A target site made of exposed helices poses an awkward chemical problem: it offers long, fairly shallow surfaces on which greasy side chains lie among charged ones. A binder has to cover the former without stranding the latter away from water or a partner. The target here was a plant E3 ubiquitin protein ligase, or part of one, and the binder was a 92-residue miniprotein whose two helices lay against it.

Target sequence: MNMKAESLDTARNAIDNAGSTIEELELQLQKCVITKNELEIKMEEAVQDSGSKDIKEEFHVMASALSKEMGMMEAQLNRWKETAHEAISLREEAQSLKVRLSEKVLFHCYWLTPQPPPISYHKVRC

Starting binder: DELEERLEELKEELREYKEESAESYAEGQEAIARLLEAADDDDDDDDGLADIIAEASALFVEDFSLVSASVQERLESQIERLEDKIERARRR

Co-folded model of the target and the binder:
């Protein structure tokens, strides 16, 4: 009976999906940091070149807009990290159940099962 | 029941993200427009300031649009998966 193989497969897919999303969002955050730095360089060039009065403020507005987007991305990144943690916990539970089921099948073939082993969580995957 | 509650949370999150992202983008676009007006009013030779503003505008528009679309696609994908899950549960 391999009902737990489907649970492990589901947890693995969730972990892989969350990992891919985390990597993509981290890449986009790095890109936003780079863009903000480039905007600051452009602001300094613009101030040095001619109009220094109100130009600084408008570049600050653009940088602030990017900072707000970065904050919302960080919130999403944190949600995906929580999703990955939940998927890892589910995989550990499914693996523990798979071990208990295998032990029960072996003893069912020969003898009455002893009491089940204590449930333990393994923090490392394979 | 829990799945429907989570679906409503995701939909609200997507709606809030779209609204806040669009407001931030509009603020940046208005700043770009004011910079372009300032460049025209200063009567400069336009090689320096106008080129700098055009480069900054391109950086902002391209990066903001790609980042915002990526986050929205991720949220929309989550919503679609959850809707499929709920529909399957209701078919039982």
């Amino acid at each position: 009976m391999n009902m737990k193989a489907e649970s492990l497969d589901t947890a693995r897919n969730a972990i892989d999906n969350a990992g891919s999303t985390i990597e993509e969002l981290e890449l986009q955050l790095q890109k936003c940091v780079i863009t903000k730095n480039e905007l600051e360089i452009k602001m300094e060039e613009a101030v040095q070149d001619s109009g220094s009065k109100d130009i600084k403020e408008e570049f600050h507005v653009m940088a602030s807009a990017l900072s707000k987007e970065m904050g919302m991305m960080e919130a999403q990144l944190n949600r995906w990290k929580e999703t990955a943690h939940e998927a890892i916990s589910l995989r550990e539970e499914a693996q523990s159940l798979k071990v208990r089921l295998s032990e029960k099948v072996l003893f069912h073939c020969y003898w009455l099962t002893p009491q089940p082993p204590p449930i333990s969580y393994h923090k490392v995957r394979c | 029941d829990e799945l429907e509650e989570r679906l409503e949370e995701l939909k609200e999150e997507l709606r809030e993200y779209k609204e806040e992202s669009a407001e931030s983008y509009a603020e940046g676009q208005e700043a770009i427009a004011r910079l372009l007006e300032a460049a025209d009013d200063d009567d400069d030779d336009d090689d320096g300031l106008a080129d700098i503003i055009a480069e900054a505008s391109a950086l902002f528009v391209e990066d903001f649009s790609l980042v915002s679309a990526s986050v929205q696609e991720r949220l929309e994908s989550q919503i679609e998966r959850l809707e499929d899950k709920i529909e399957r549960a209701r078919r039982r």

All structures and outcomes were computed, with a model judging each interface, and nothing was measured. Each variant was built on, and compared with, the best design so far, called the reference. Swapped residues always belong to the binder, and swaps were discarded unless noted.

The first variant combined Tyr17 to Phe, Ala56 to Arg and Gln78 to Glu, and the modelled interaction got far weaker. No reliable pose emerged, so only the old contacts offered clues. Tyr17 had hydrogen-bonded to target Glu69 through a hydroxyl that Phe lacks, while Ala56 had sat against target Lys42 and Phe59, where Arg would add bulk and a repelling charge.

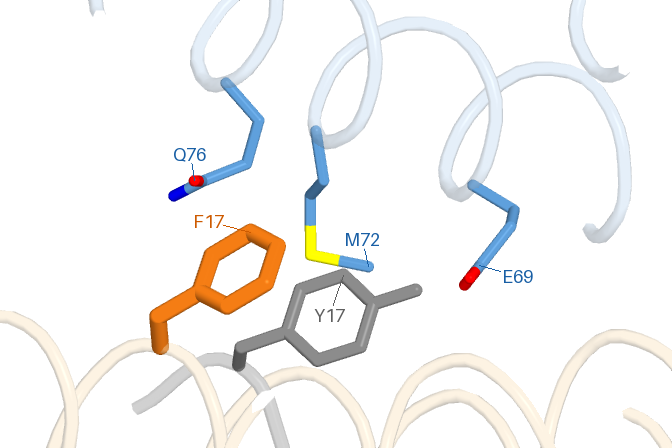
Tyr17 to Phe, laid onto the earlier pose near target Glu69, Met72 and Gln76, with the old side chain gray, the new one orange and target residues blue. The close-ups each come from a single predicted structure, whose polar contacts are dashed; the text goes by what most predictions agree on, which may be fewer bonds.

Asp42 to Ala, Ala56 to Leu and Val67 to Ile were together predicted to be very harmful, leaving the placement uncertain. Binder Asp42, in the loop, had no lasting contact. The other swaps enlarged residues already touching the target, Val67 among its Gln28, Cys32, Glu69 and Met73, so crowding was a plausible cause.

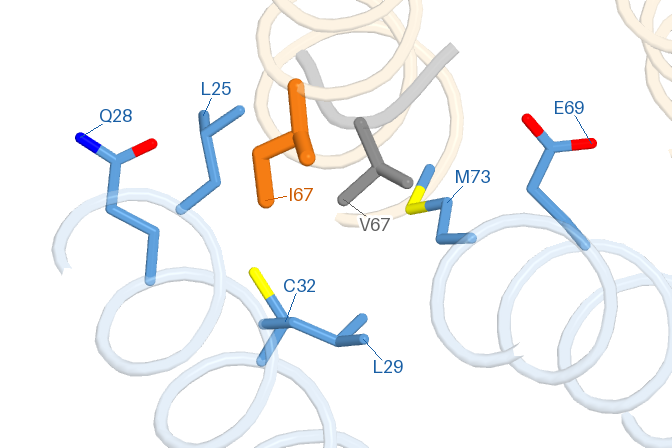
Val67 to Ile, with target Gln28, Cys32, Glu69 and Met73.

With Arg34 to Ile, Gly48 to Leu and Arg74 to Met, the modelled interaction was about unchanged. Ile34 still touched target Glu58 but could not form the old salt bridge, and Leu48 leaned on target Asp49. Met74 gave up a hydrogen bond to target Thr21 for packing against Leu25, Met73, Gln76, Leu77 and Trp80. New hydrophobic contact may have offset the lost polar bonds.

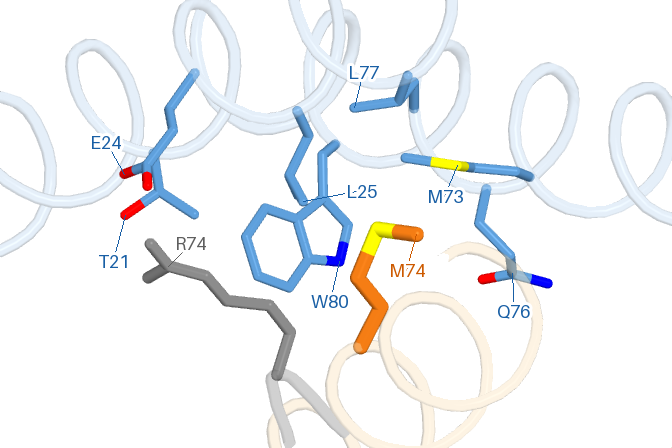
Arg74 to Met, with target Thr21, Leu25, Met73, Leu77 and Trp80.

Pairing Glu55 to Phe with Phe60 to Pro made the modelled interaction much weaker, with no dependable pose. Glu55 had formed a salt bridge with target Lys42, and Phe60 had covered target Met62, Ala65 and Leu66. Proline, lacking a backbone NH, may also have disrupted the second helix.

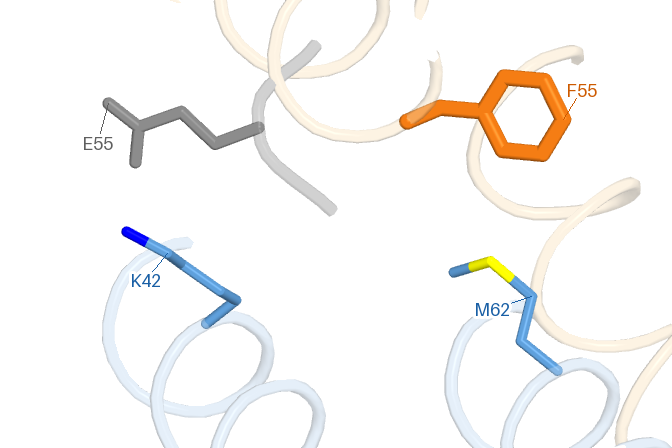
Glu55 to Phe, laid onto the earlier pose beside target Lys42 and Met62.

Ala31 to Val with Phe60 to Glu was predicted to do great harm, and the binder found no clear seat. Ala31 had fitted against target Glu58 and Val61, perhaps without room for branching. Glu60 would have brought a charge to a hydrophobic patch, where shedding water is costly.

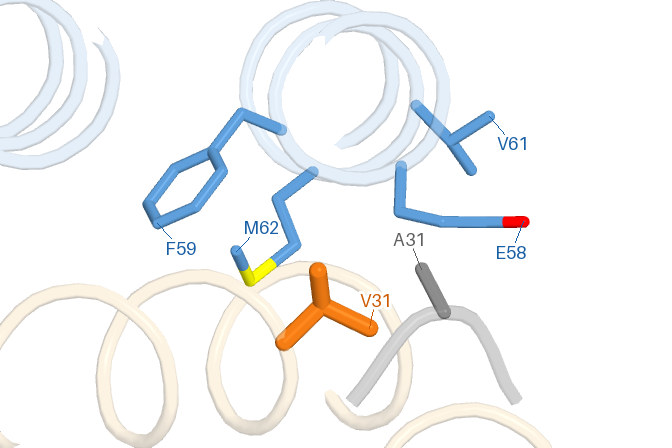
Ala31 to Val, laid onto the earlier pose near target Glu58, Phe59, Val61 and Met62.

After Leu59 to Tyr and Leu75 to Val, the modelled interaction weakened sharply and the pose became unreliable. The leucines had rested on target Glu38 and Gln76, respectively. Even polar residues offer carbon stems for packing, which a broader ring or a shorter, less helix-friendly Val might have matched poorly.

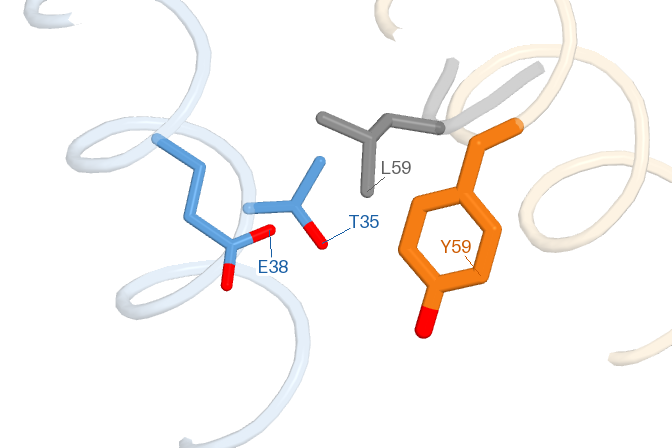
Leu59 to Tyr, laid onto the earlier pose beside target Thr35 and Glu38.

Leu59 to Arg and Phe60 to His were jointly predicted to be highly harmful. Arg might have paired with target Glu38, but no trustworthy pose supported that. Both swaps made neighboring hydrophobic residues more polar, probably spoiling their packing.

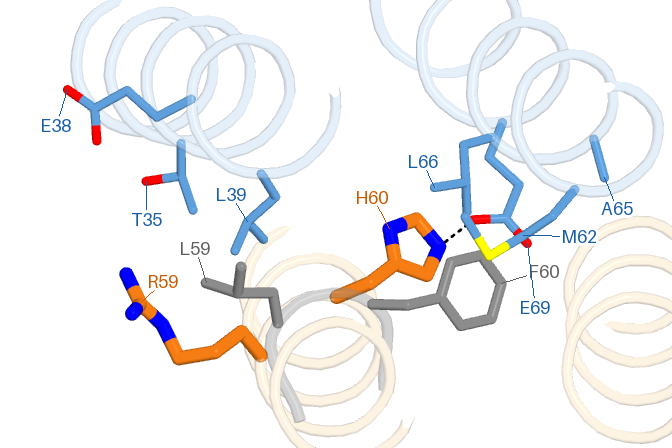
Leu59 to Arg and Phe60 to His, with target Glu38, Met62, Ala65 and Leu66.

A variant carrying Ala56 to Val, Phe60 to Ala and Phe64 to Gln gave a far weaker modelled interaction and no settled pose. Phe64 had lain against target Leu66 and Glu69, so removing both rings presumably uncovered the patch around that leucine. The enlargement at binder position 56 could also have contributed.

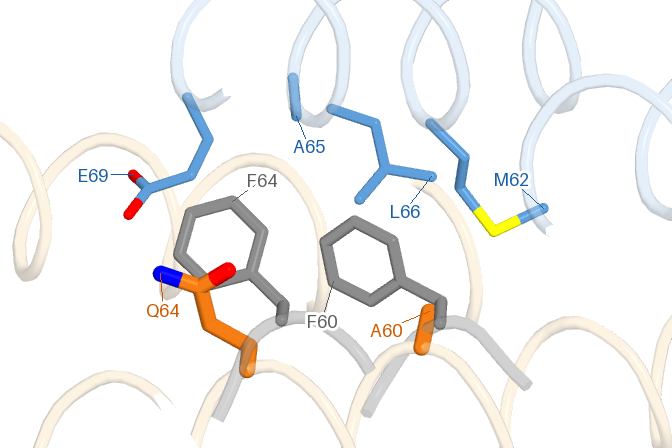
Phe60 to Ala and Phe64 to Gln, laid onto the earlier pose at target Met62, Ala65, Leu66 and Glu69.

The prediction for Ser24 to Ala, Arg34 to His and Arg74 to Trp was harmful. Binder residue 24 shifted from target Ala65 to Lys68, and His34 replaced the salt bridge to target Glu58 with a hydrogen bond. Trp74 touched target Thr21 and Trp80 but lost the hydrogen bond to Thr21, while binder Ser70 lost its bond to target Glu24. Unlike Met, the rigid ring seemed to offer little packing in return.

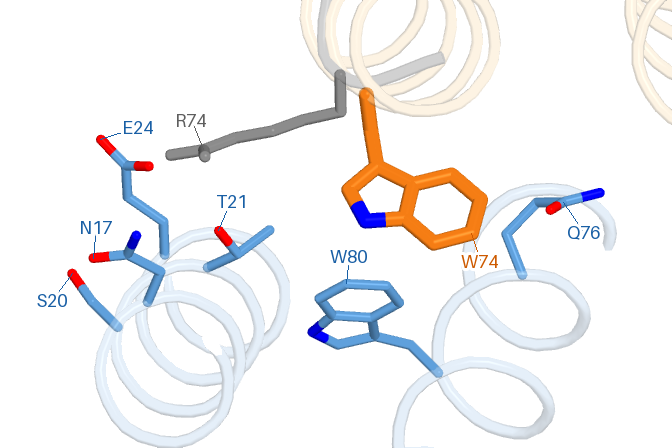
Arg74 to Trp, with target Thr21, Glu24 and Trp80.

Glu20 to Asp plus Phe64 to Val weakened the modelled interaction. Asp20 kept the contact with target Met72, whereas Val64 retained target Glu69 but no longer reached Leu66. That lost hydrophobic contact was a likely, though not isolated, cause.

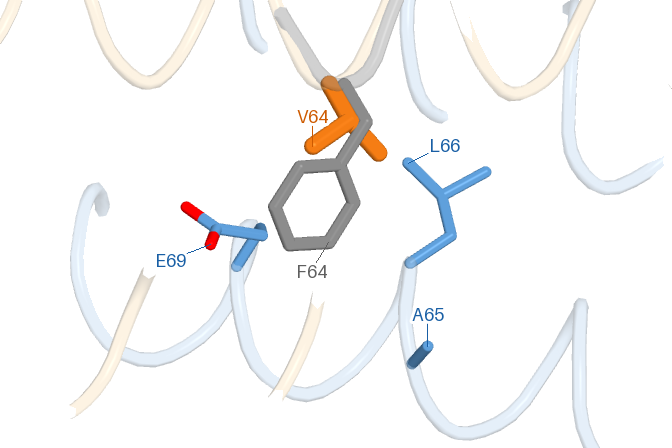
Phe64 to Val, with target Ala65, Leu66 and Glu69.

Leu35 to Met, Ile52 to Tyr and Phe64 to His were predicted to be harmful as a set. Met35 added target Met62 to its contacts with Ile55, Glu58 and Phe59, but Tyr52 lost target Lys42 and Glu45, keeping only Ala46. His64 hydrogen-bonded to target Glu69 and, like Val, let go of Leu66. The gains apparently could not repay the lost packing.

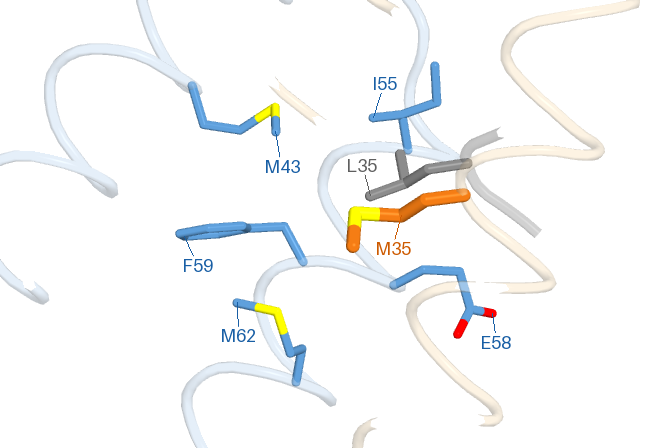
Leu35 to Met, with target Ile55, Glu58, Phe59 and Met62.

When Ala31 to Ser accompanied Leu59 to Arg, the modelled interaction got much weaker, without a credible pose. Ser would have put a hydroxyl beside target Val61, and Arg again replaced the leucine on target Glu38. Either could have been responsible.

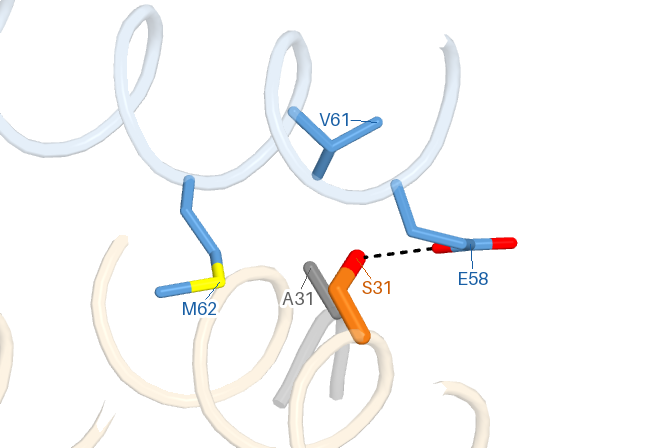
Ala31 to Ser, with target Glu58, Val61 and Met62.

Glu13 to Pro with Glu55 to Ala was predicted to be severely harmful, and the docking was uncertain. The swaps removed the acids that had paired with target Arg79 and Lys42, along with a hydrogen bond to target Gln76. Proline may have distorted the first helix too.

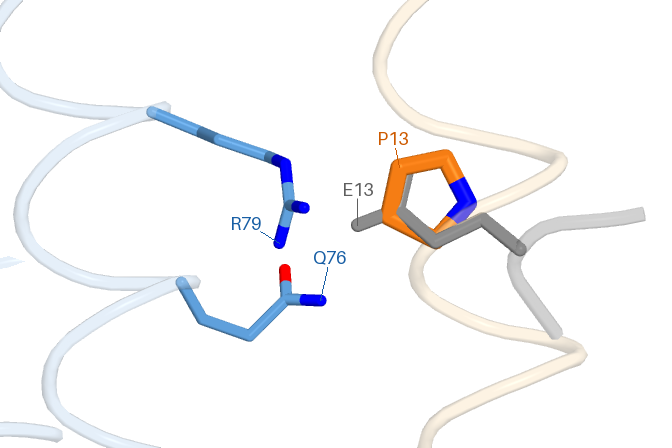
Glu13 to Pro, with target Gln76 and Arg79.

With Ser24 to Val and Arg92 to Gln, the modelled interaction got stronger. Ser24 had touched target Ala65, and Val24 reached Lys68 as well, while binder Val71 gained contact with target Gln76. Binder residue 92 made no lasting contact before or after, so added hydrophobic packing was the likelier, though unproven, explanation. Both swaps were kept in a new reference.

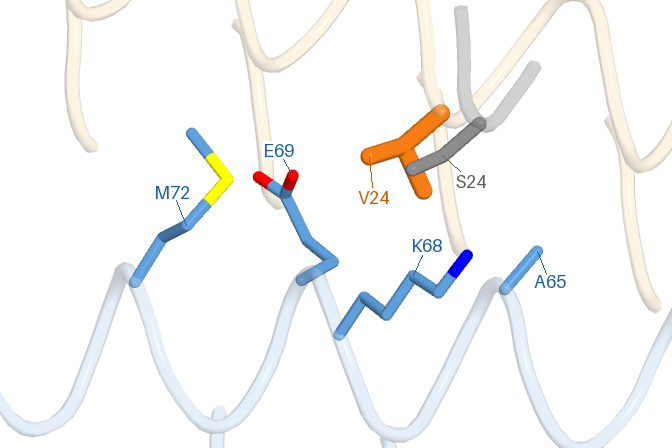
Ser24 to Val, with target Ala65, Lys68, Glu69 and Met72.

Gln78 to Glu and Arg81 to Glu were together predicted to be harmful. Glu78 stayed on target Trp80, adding a hydrogen bond to it and a salt bridge to target Arg79. However, Glu81 only grazed target Asn17, on which Arg had rested, and binder Val67 and Leu75 lost target Gln28 and Gln76, respectively. A new salt bridge evidently did not guarantee a better predicted interface.

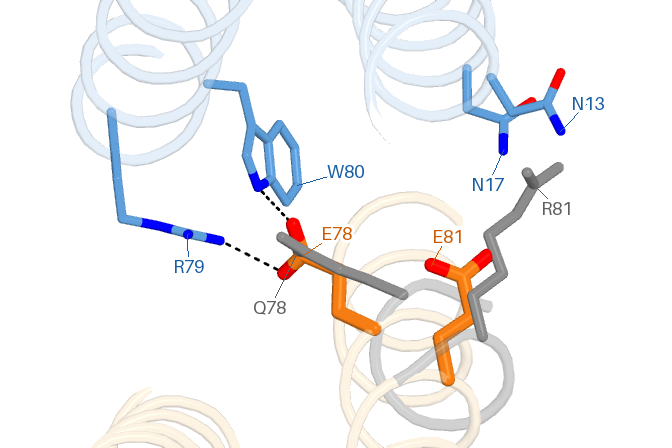
Gln78 to Glu and Arg81 to Glu, with target Asn17, Arg79 and Trp80.

Tyr17 to Ile alongside Ala31 to Met left the modelled interaction far weaker and the pose unresolved. Ile could not hydrogen-bond to target Glu69, and Met may have overfilled the space beside target Glu58 and Val61.

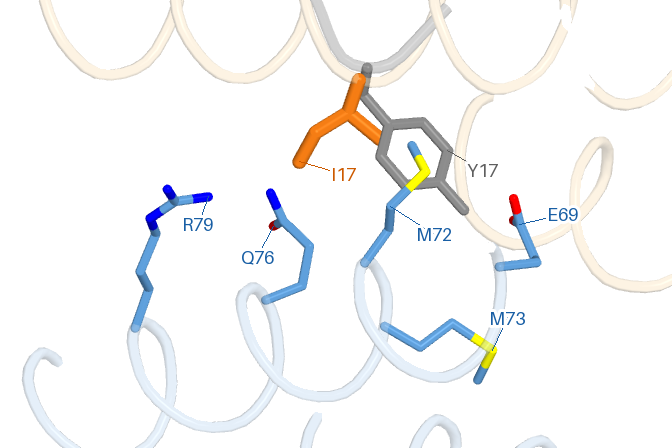
Tyr17 to Ile, laid onto the earlier pose near target Glu69, Met72 and Gln76.

Asp44 to Gly, Leu66 to Ser and Gln78 to Glu were predicted to be helpful in combination. Binder residue 44 stayed clear of the target, and residue 66 went from brushing target Lys31 to brushing Gln28, with which binder Ser70 now formed a hydrogen bond. Glu78 kept target Trp80 and hydrogen-bonded to target Asn17. These bonds may have helped, but Glu78 had also appeared in weaker variants and could not take the credit alone. All three swaps passed into the reference.

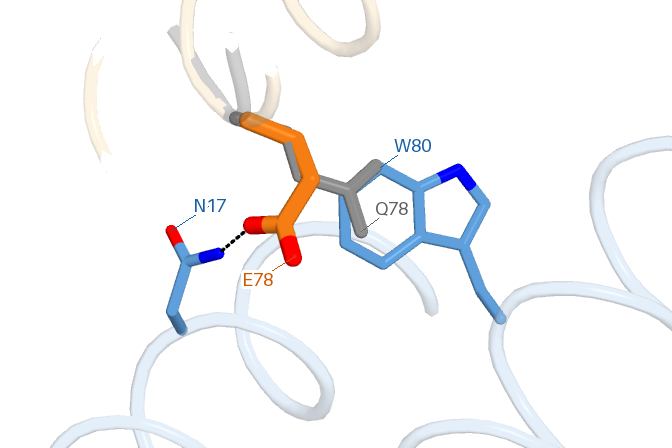
Gln78 to Glu, with target Asn17 and Trp80.

Tyr17 to His, Glu27 to Ala and Asp63 to Leu were predicted to be harmless overall, with no clear gain. His17 preserved the hydrogen bond to target Glu69, while Ala27 lost a salt bridge to target Lys68. Leu63 traded a hydrogen bond to target Thr35 for added packing on target Lys36 and Leu66, which perhaps balanced the losses.

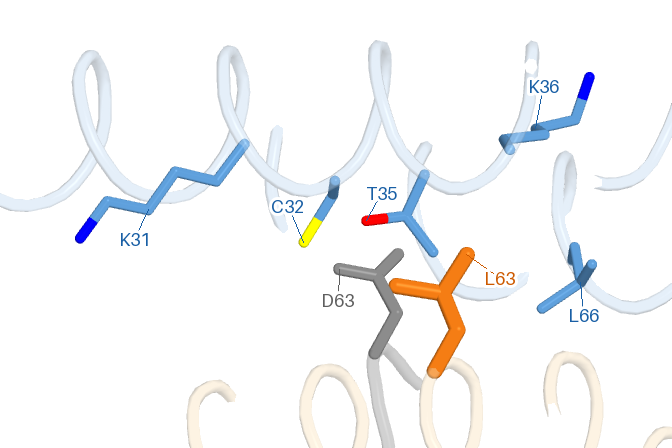
Asp63 to Leu, with target Cys32, Thr35, Lys36 and Leu66.

The best design therefore carried Ser24 to Val, Asp44 to Gly, Leu66 to Ser, Gln78 to Glu and Arg92 to Gln. Its modelled interaction was far stronger than that of the start, and its pose was predicted with confidence.

Final binder: DELEERLEELKEELREYKEESAEVYAEGQEAIARLLEAADDDDGDDDGLADIIAEASALFVEDFSSVSASVQERLESEIERLEDKIERARRQ

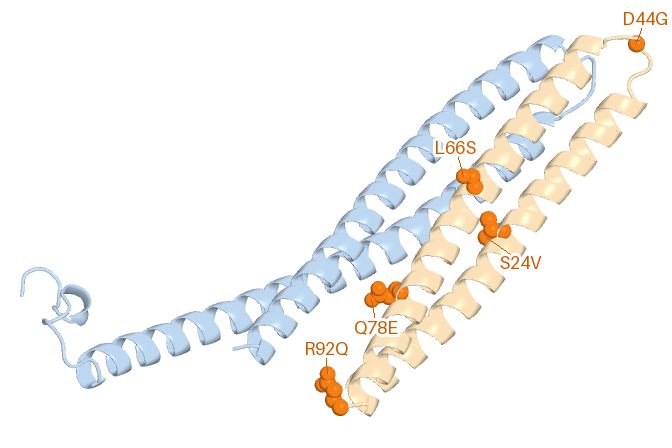
The final complex, with the target pale blue, the binder pale orange and side chains differing from the start as orange spheres.

Although swaps were never tested singly, the predictions favored a hydrophobic center: binder Phe60 and Phe64 over target Met62, Ala65 and Leu66, flanked by Leu35, Ile52, Leu59 and Val67. They favored Ala at binder positions 31 and 56, and Val at 24. Around this center they favored a hydrogen-bond donor, Tyr or His, at binder position 17 for target Glu69, and acids at 13 and 55 for target Arg79 and Lys42. Binder Glu78 suited target Asn17 and Trp80 in a design that retained Arg81, while polar bonds at binder positions 27, 34, 63 and 74 appeared dispensable when packing was gained. The predictions argued against proline within the helices, extra bulk at the small positions, and smaller or more polar replacements for the central phenylalanines.